# Mutating a minibinder against YtxJ

Our target was the bacillithiol system redox-active protein YtxJ, from Alteribacter.

Target sequence: MSMTKISTVQEWEKLLKDNEHFYFLKNSTTCPISTQAFNETENFSEEEKSVPVFYLDVQEARSLSNEIANRLNVKHESPQAFLIQDGEVKWHDSHWNVTKETLARALNQ

Starting binder sequence: DRVKREIFIEILEILLSLLKSGRMSAKEVIKEIIKVLKEYIREASDERYIILEMFLEALKRMYENEVSKEDLEDMIESLIFVLDRQ

All the structures and changes in binding that follow were computed, not measured.

## V82R

We began with V82R, and predicted binding fell sharply. Val82, on the binder's fourth helix, had nestled against the target's Ile33 and Trp96. With arginine there, the binder could not be placed reliably. A long, charged side chain probably had no good way to fit that hydrophobic patch.

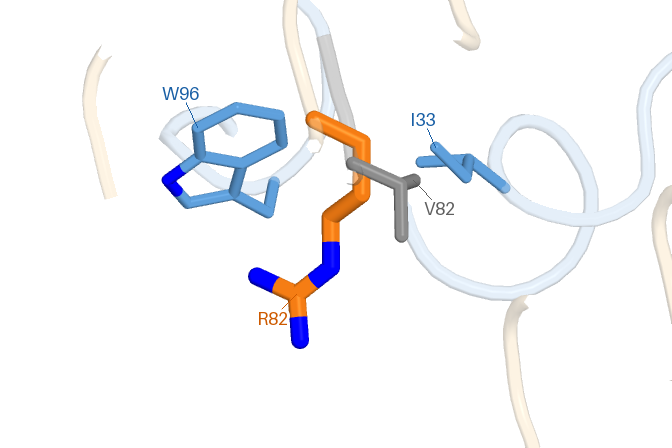
V82R near the target's Ile33 and Trp96, with the old side chain in gray, the new one in orange and target residues in blue. The close-ups each come from a single predicted structure, whose polar contacts are dashed; the text follows the consensus of the predictions, so the two can differ.

## A58K, D71F and F81L

Together, A58K, D71F and F81L were expected to weaken the complex greatly. In the parent, our best design so far, Ala58 touched the target's Pro32, and Phe81 lay against its His95 and Trp96. Binder Asp71 hydrogen-bonded to target Gln59 and formed a salt bridge with Arg62. The variant's placement was uncertain, and added bulk, a lost acid or a lost ring could each have contributed.

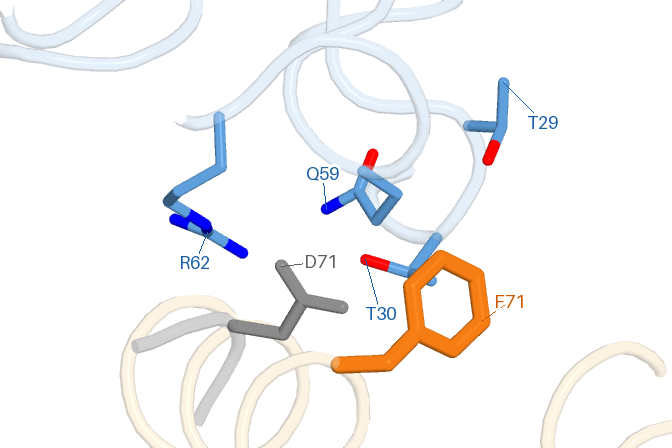
D71F beside the target's Thr30, Gln59 and Arg62.

## A58L and R85L

For A58L with R85L, we expected weaker binding than the parent's. Leu58, on the third helix, still touched the target's Pro32, and Leu85 met Trp96, which the arginine had only grazed. Binder Asp71 also reached target Thr30, but Met75 lost hold of Pro32. Perhaps the larger residue at 58 crowded its neighbor out, though neither mutation was tried alone.

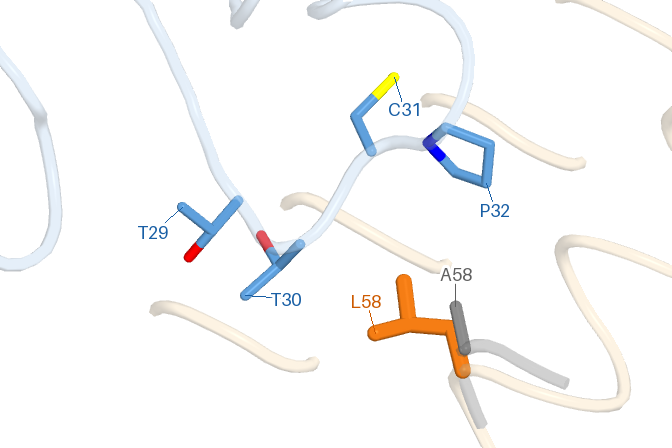
A58L near the target's Thr30, Cys31 and Pro32.

## D74M and M75L

After D74M and M75L, computed binding was much reduced. Binder Asp74 had made a salt bridge to the target's Arg62 and a hydrogen bond to its His76, while Met75 covered target Thr30, Cys31 and Pro32. No dependable arrangement emerged for the variant. Methionine cannot replace a salt bridge, but the branched leucine may also have fitted poorly.

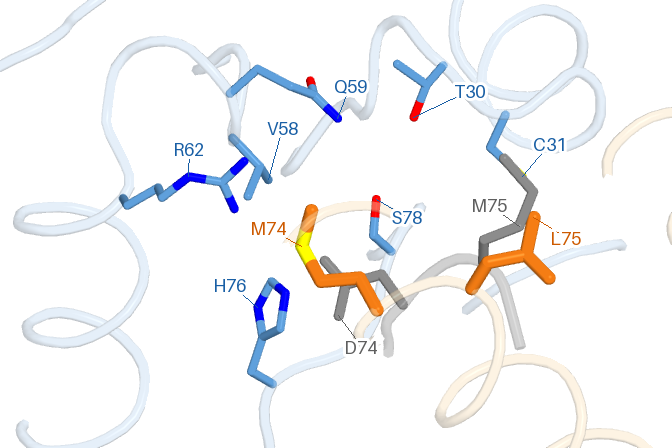
D74M and M75L among the target's Thr30, Cys31, Arg62 and His76.

## E70K

The single mutation E70K was predicted to weaken the complex. Like the glutamate before it, binder Lys70 lay against the target's Arg62, so two positive charges now sat together and probably repelled. Binder Phe81 also lost contact with target Trp96, a distant change with no obvious explanation.

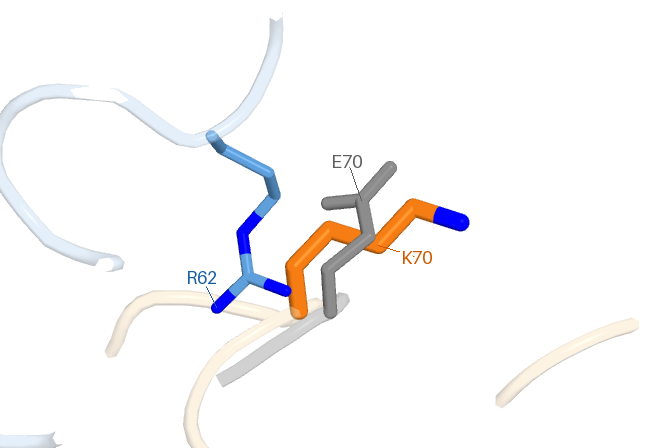
E70K next to the target's Arg62.

## S78A

With S78A, we expected stronger binding than the parent's. The binder's Ser78, on the fourth helix, had hydrogen-bonded to the target's His95 and to the backbone of the target's own Ser78. Alanine gave up both bonds and settled against target Ile33. Buried polar groups must shed their water, so those bonds may have been worth less than a snug nonpolar contact. This variant became the parent.

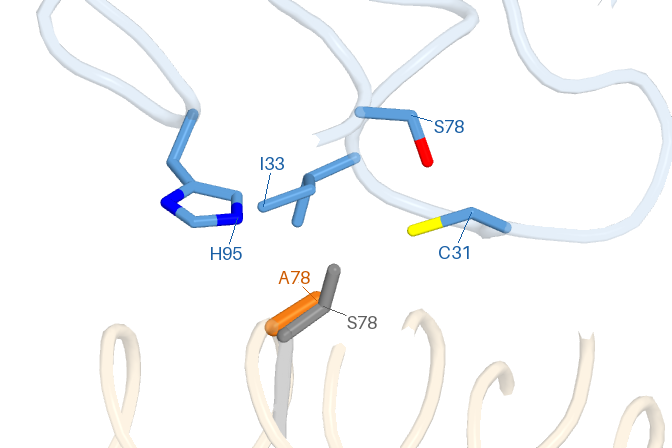
The binder's S78A near the target's Ile33, Ser78 and His95.

## D74W

Modelled binding after D74W dropped steeply. In the parent, Asp74 paired with the target's Arg62 and hydrogen-bonded to its His76 and Ser78. With tryptophan, the binder had no convincing position on the target. This time the mutation stood alone, suggesting that this polar site needed a compact acid and could not use a bulky ring.

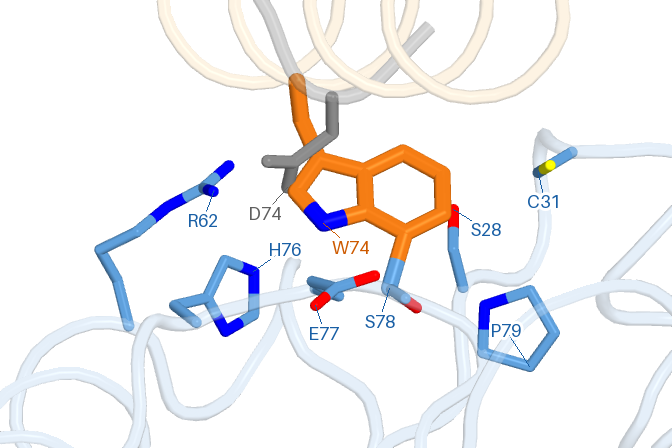
D74W among the target's Arg62, His76 and Ser78.

## R48F and F81Y

The pair R48F and F81Y was expected to strengthen the complex. Arg48, on the binder's third helix, had hardly reached the target's Trp96, whereas phenylalanine rested against it. Tyr81 kept the old ring's contacts with target His95 and Trp96. Enclosing the tryptophan with another aromatic ring was a plausible source of the gain, although we could not divide the credit. Both mutations were carried forward.

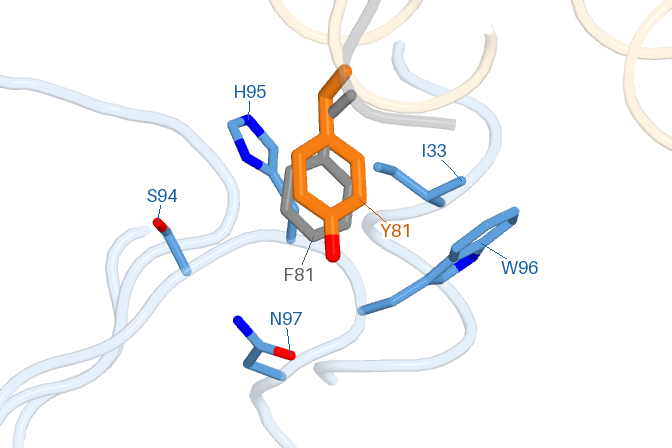
F81Y beside the target's His95 and Trp96.

## M54F, E70Y and A78T

For M54F, E70Y and A78T combined, we expected far weaker binding than the parent's. Binder Phe54 still touched the target's Pro32, and Tyr70 still touched Arg62. Thr78 kept target Ile33, added Cys31 and hydrogen-bonded to the backbone of target Ser78. The contacts alone did not explain the decline. Extra bulk, the missing charge at 70 or the return of a hydroxyl at 78 might have been responsible.

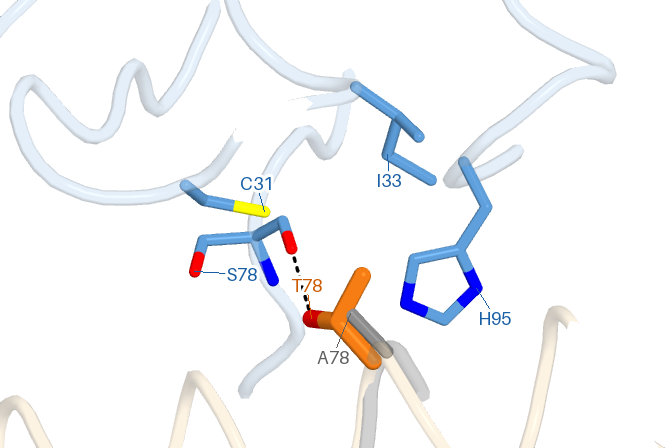
A78T near the target's Cys31, Ile33 and Ser78.

## E57N

Predicted binding after E57N was essentially unchanged. Neither glutamate nor asparagine at this third-helix position made lasting contact with the target, so the charge apparently mattered little. We kept the parent.

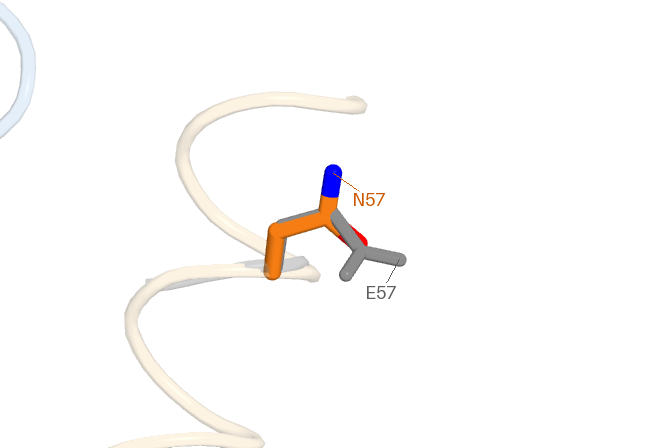
E57N, with no target residue close enough to be drawn.

## K4R

The mutation K4R was expected to leave the complex about as it was. It exchanged one positive side chain for another on the binder's first helix, and neither engaged the target. It was not retained.

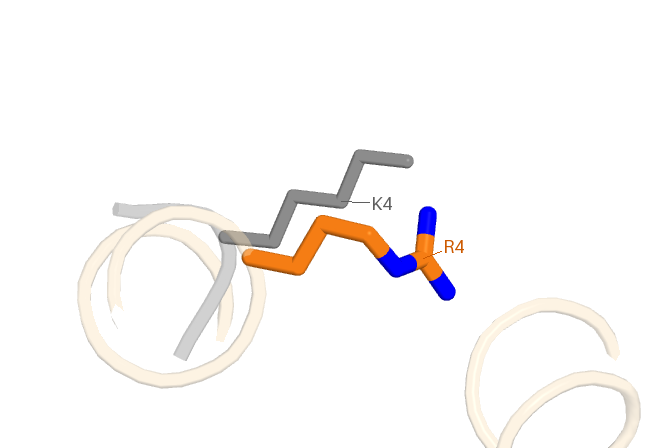
K4R, with no target residue within drawing range.

## R42K and M54L

With R42K and M54L, we expected binding on par with the parent's. Position 42, on the binder's second helix, stayed clear of the target, while Leu54 touched the target's Pro32 just as methionine had. Either aliphatic side chain seemed adequate there. The parent stayed in place.

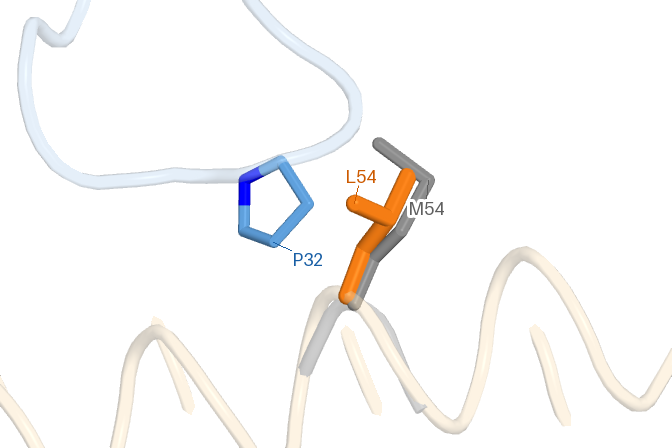
M54L against the target's Pro32.

## F48L, D74P and E77L

After F48L, D74P and E77L, computed binding was greatly reduced, and the binder's position became unclear. Phe48 had contacted the target's Trp96, Asp74 had held its Arg62 and His76, and Glu77 had only brushed its Lys75 and His76. Proline removed the acid and could have distorted the fourth helix. Given D74W, it was the leading suspect, though the other two mutations may have added to the loss.

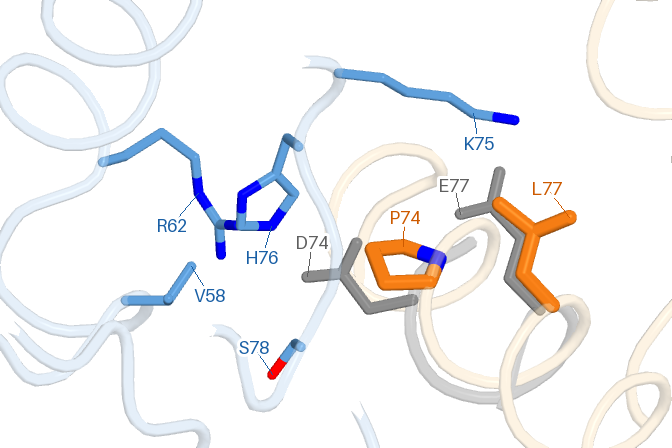
D74P and E77L near the target's Arg62, Lys75 and His76.

## M54L, M75E and L83A

The combination of M54L, M75E and L83A was predicted to strengthen the complex. Where binder Met75 had covered the target's Thr30, Cys31 and Pro32, glutamate hydrogen-bonded to Thr30 and still touched Cys31. Leu54 stayed on target Pro32, and position 83 had no persistent contact before or after. Binder Phe55 gained target Cys31, while Asp71 lost its hydrogen bond to Gln59.

Since M54L had looked neutral alongside R42K, the new polar partner for Thr30 was an attractive explanation, but no variant isolated it. All three mutations entered the parent.

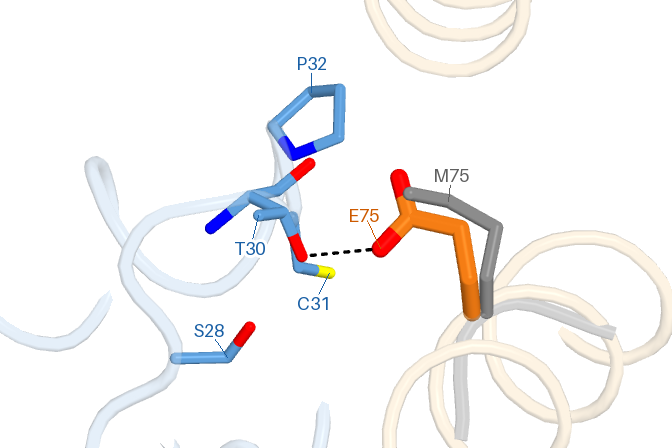
M75E beside the target's Thr30, Cys31 and Pro32.

## Y81A

For Y81A, we expected weaker binding than the parent's. Tyrosine had spanned the target's His95 and Trp96, but alanine reached only His95, and binder Phe48 lost Trp96 too. Binder Asp74 traded a close contact with target Ser78 for a hydrogen bond to it. The ring at 81 therefore seemed both to cover the tryptophan and to help keep Phe48 against it.

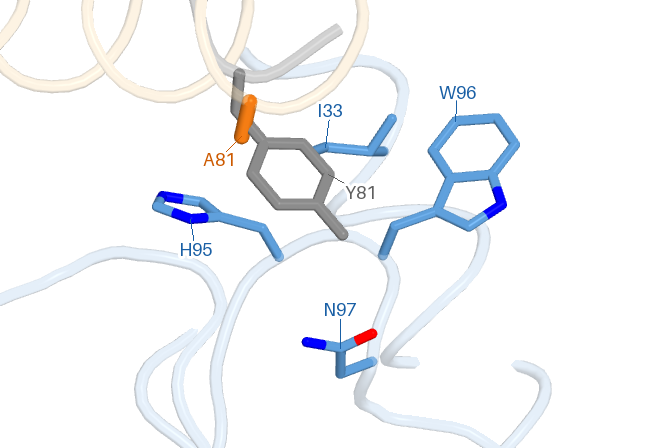
Y81A near the target's His95 and Trp96.

## E75H

Modelled binding declined after E75H. Histidine touched the target's Pro32 but gave up glutamate's hydrogen bond to Thr30 and its contact with Cys31. Binder Ile51 gained Pro32, yet Phe55 lost target Cys31 and Ile33, and Ala78 lost Ile33 as well. The rigid ring probably disturbed the surrounding fit while failing to replace the hydrogen bond.

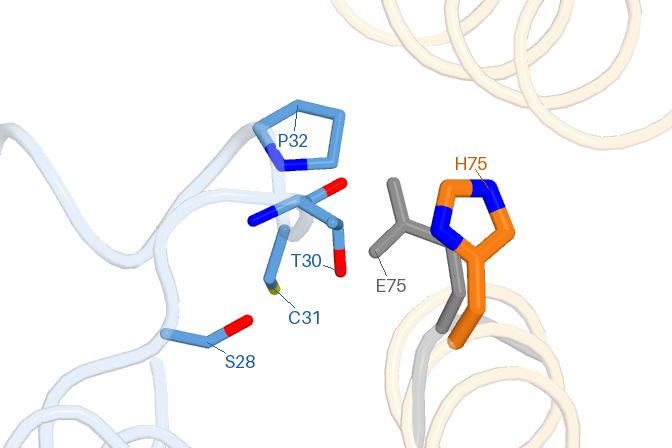
E75H near the target's Thr30, Cys31 and Pro32.

## S68P, E75H and Y81A

Combining S68P, E75H and Y81A was expected to weaken the complex severely. His75 again exchanged the target's Thr30 and Cys31 for Pro32, and Ala81 again missed Trp96. Binder Phe55 lost target Cys31, and Asp74 switched to hydrogen-bonding with target Ser78. Position 68, in a binder loop, made no regular target contact as either residue. The two individually unfavorable mutations probably compounded, though an effect of proline on the loop remained possible.

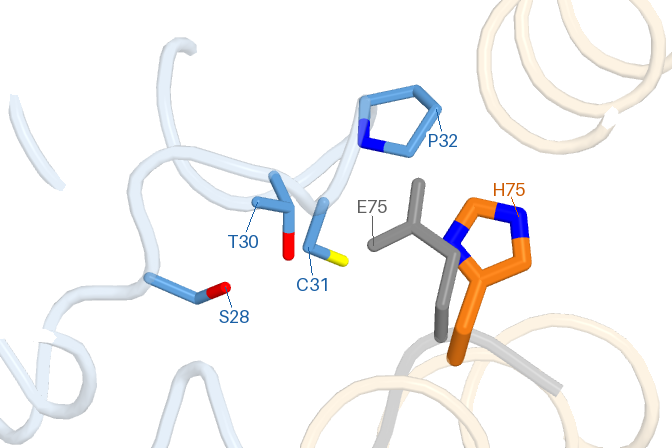
E75H in the triple variant, with the target's Thr30, Cys31 and Pro32.

## What the predictions favor against YtxJ

The best design overall carried R48F, M54L, M75E, S78A, F81Y and L83A. It was predicted to bind far better than the starting design, with a confidently modelled interface.

Final binder sequence: DRVKREIFIEILEILLSLLKSGRMSAKEVIKEIIKVLKEYIREASDEFYIILELFLEALKRMYENEVSKEDLEDEIEALIYVADRQ

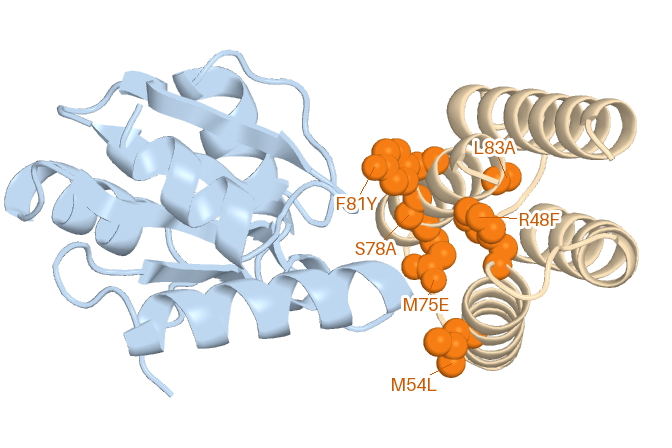
The final complex, with the target in pale blue, the binder in pale orange and side chains that differ from the start as orange spheres.

The predictions favored a hydrophobic face across the binder's third and fourth helices. Around the target's Trp96, that meant aromatic rings at 48 and 81, supported by Ile51, Val82 and Arg85. Over the target's Cys31, Pro32 and Ile33, it meant Phe55, leucine or methionine at 54, and small alanines at 58 and 78, although the case for Ala58 rested on combined mutations.

Beside that face, the predictions favored acids. Binder Asp74 bridged to the target's Arg62 and hydrogen-bonded to its His76, and every variant that replaced it fared far worse. Asp71 and Glu70 also met Arg62, while Glu75 gave target Thr30 a hydrogen-bond partner.

The changes to avoid, by these predictions, were a positive charge at binder position 70 or 82, removal of Asp74, histidine at 75, trimming the ring at 81, and probably a hydroxyl at 78.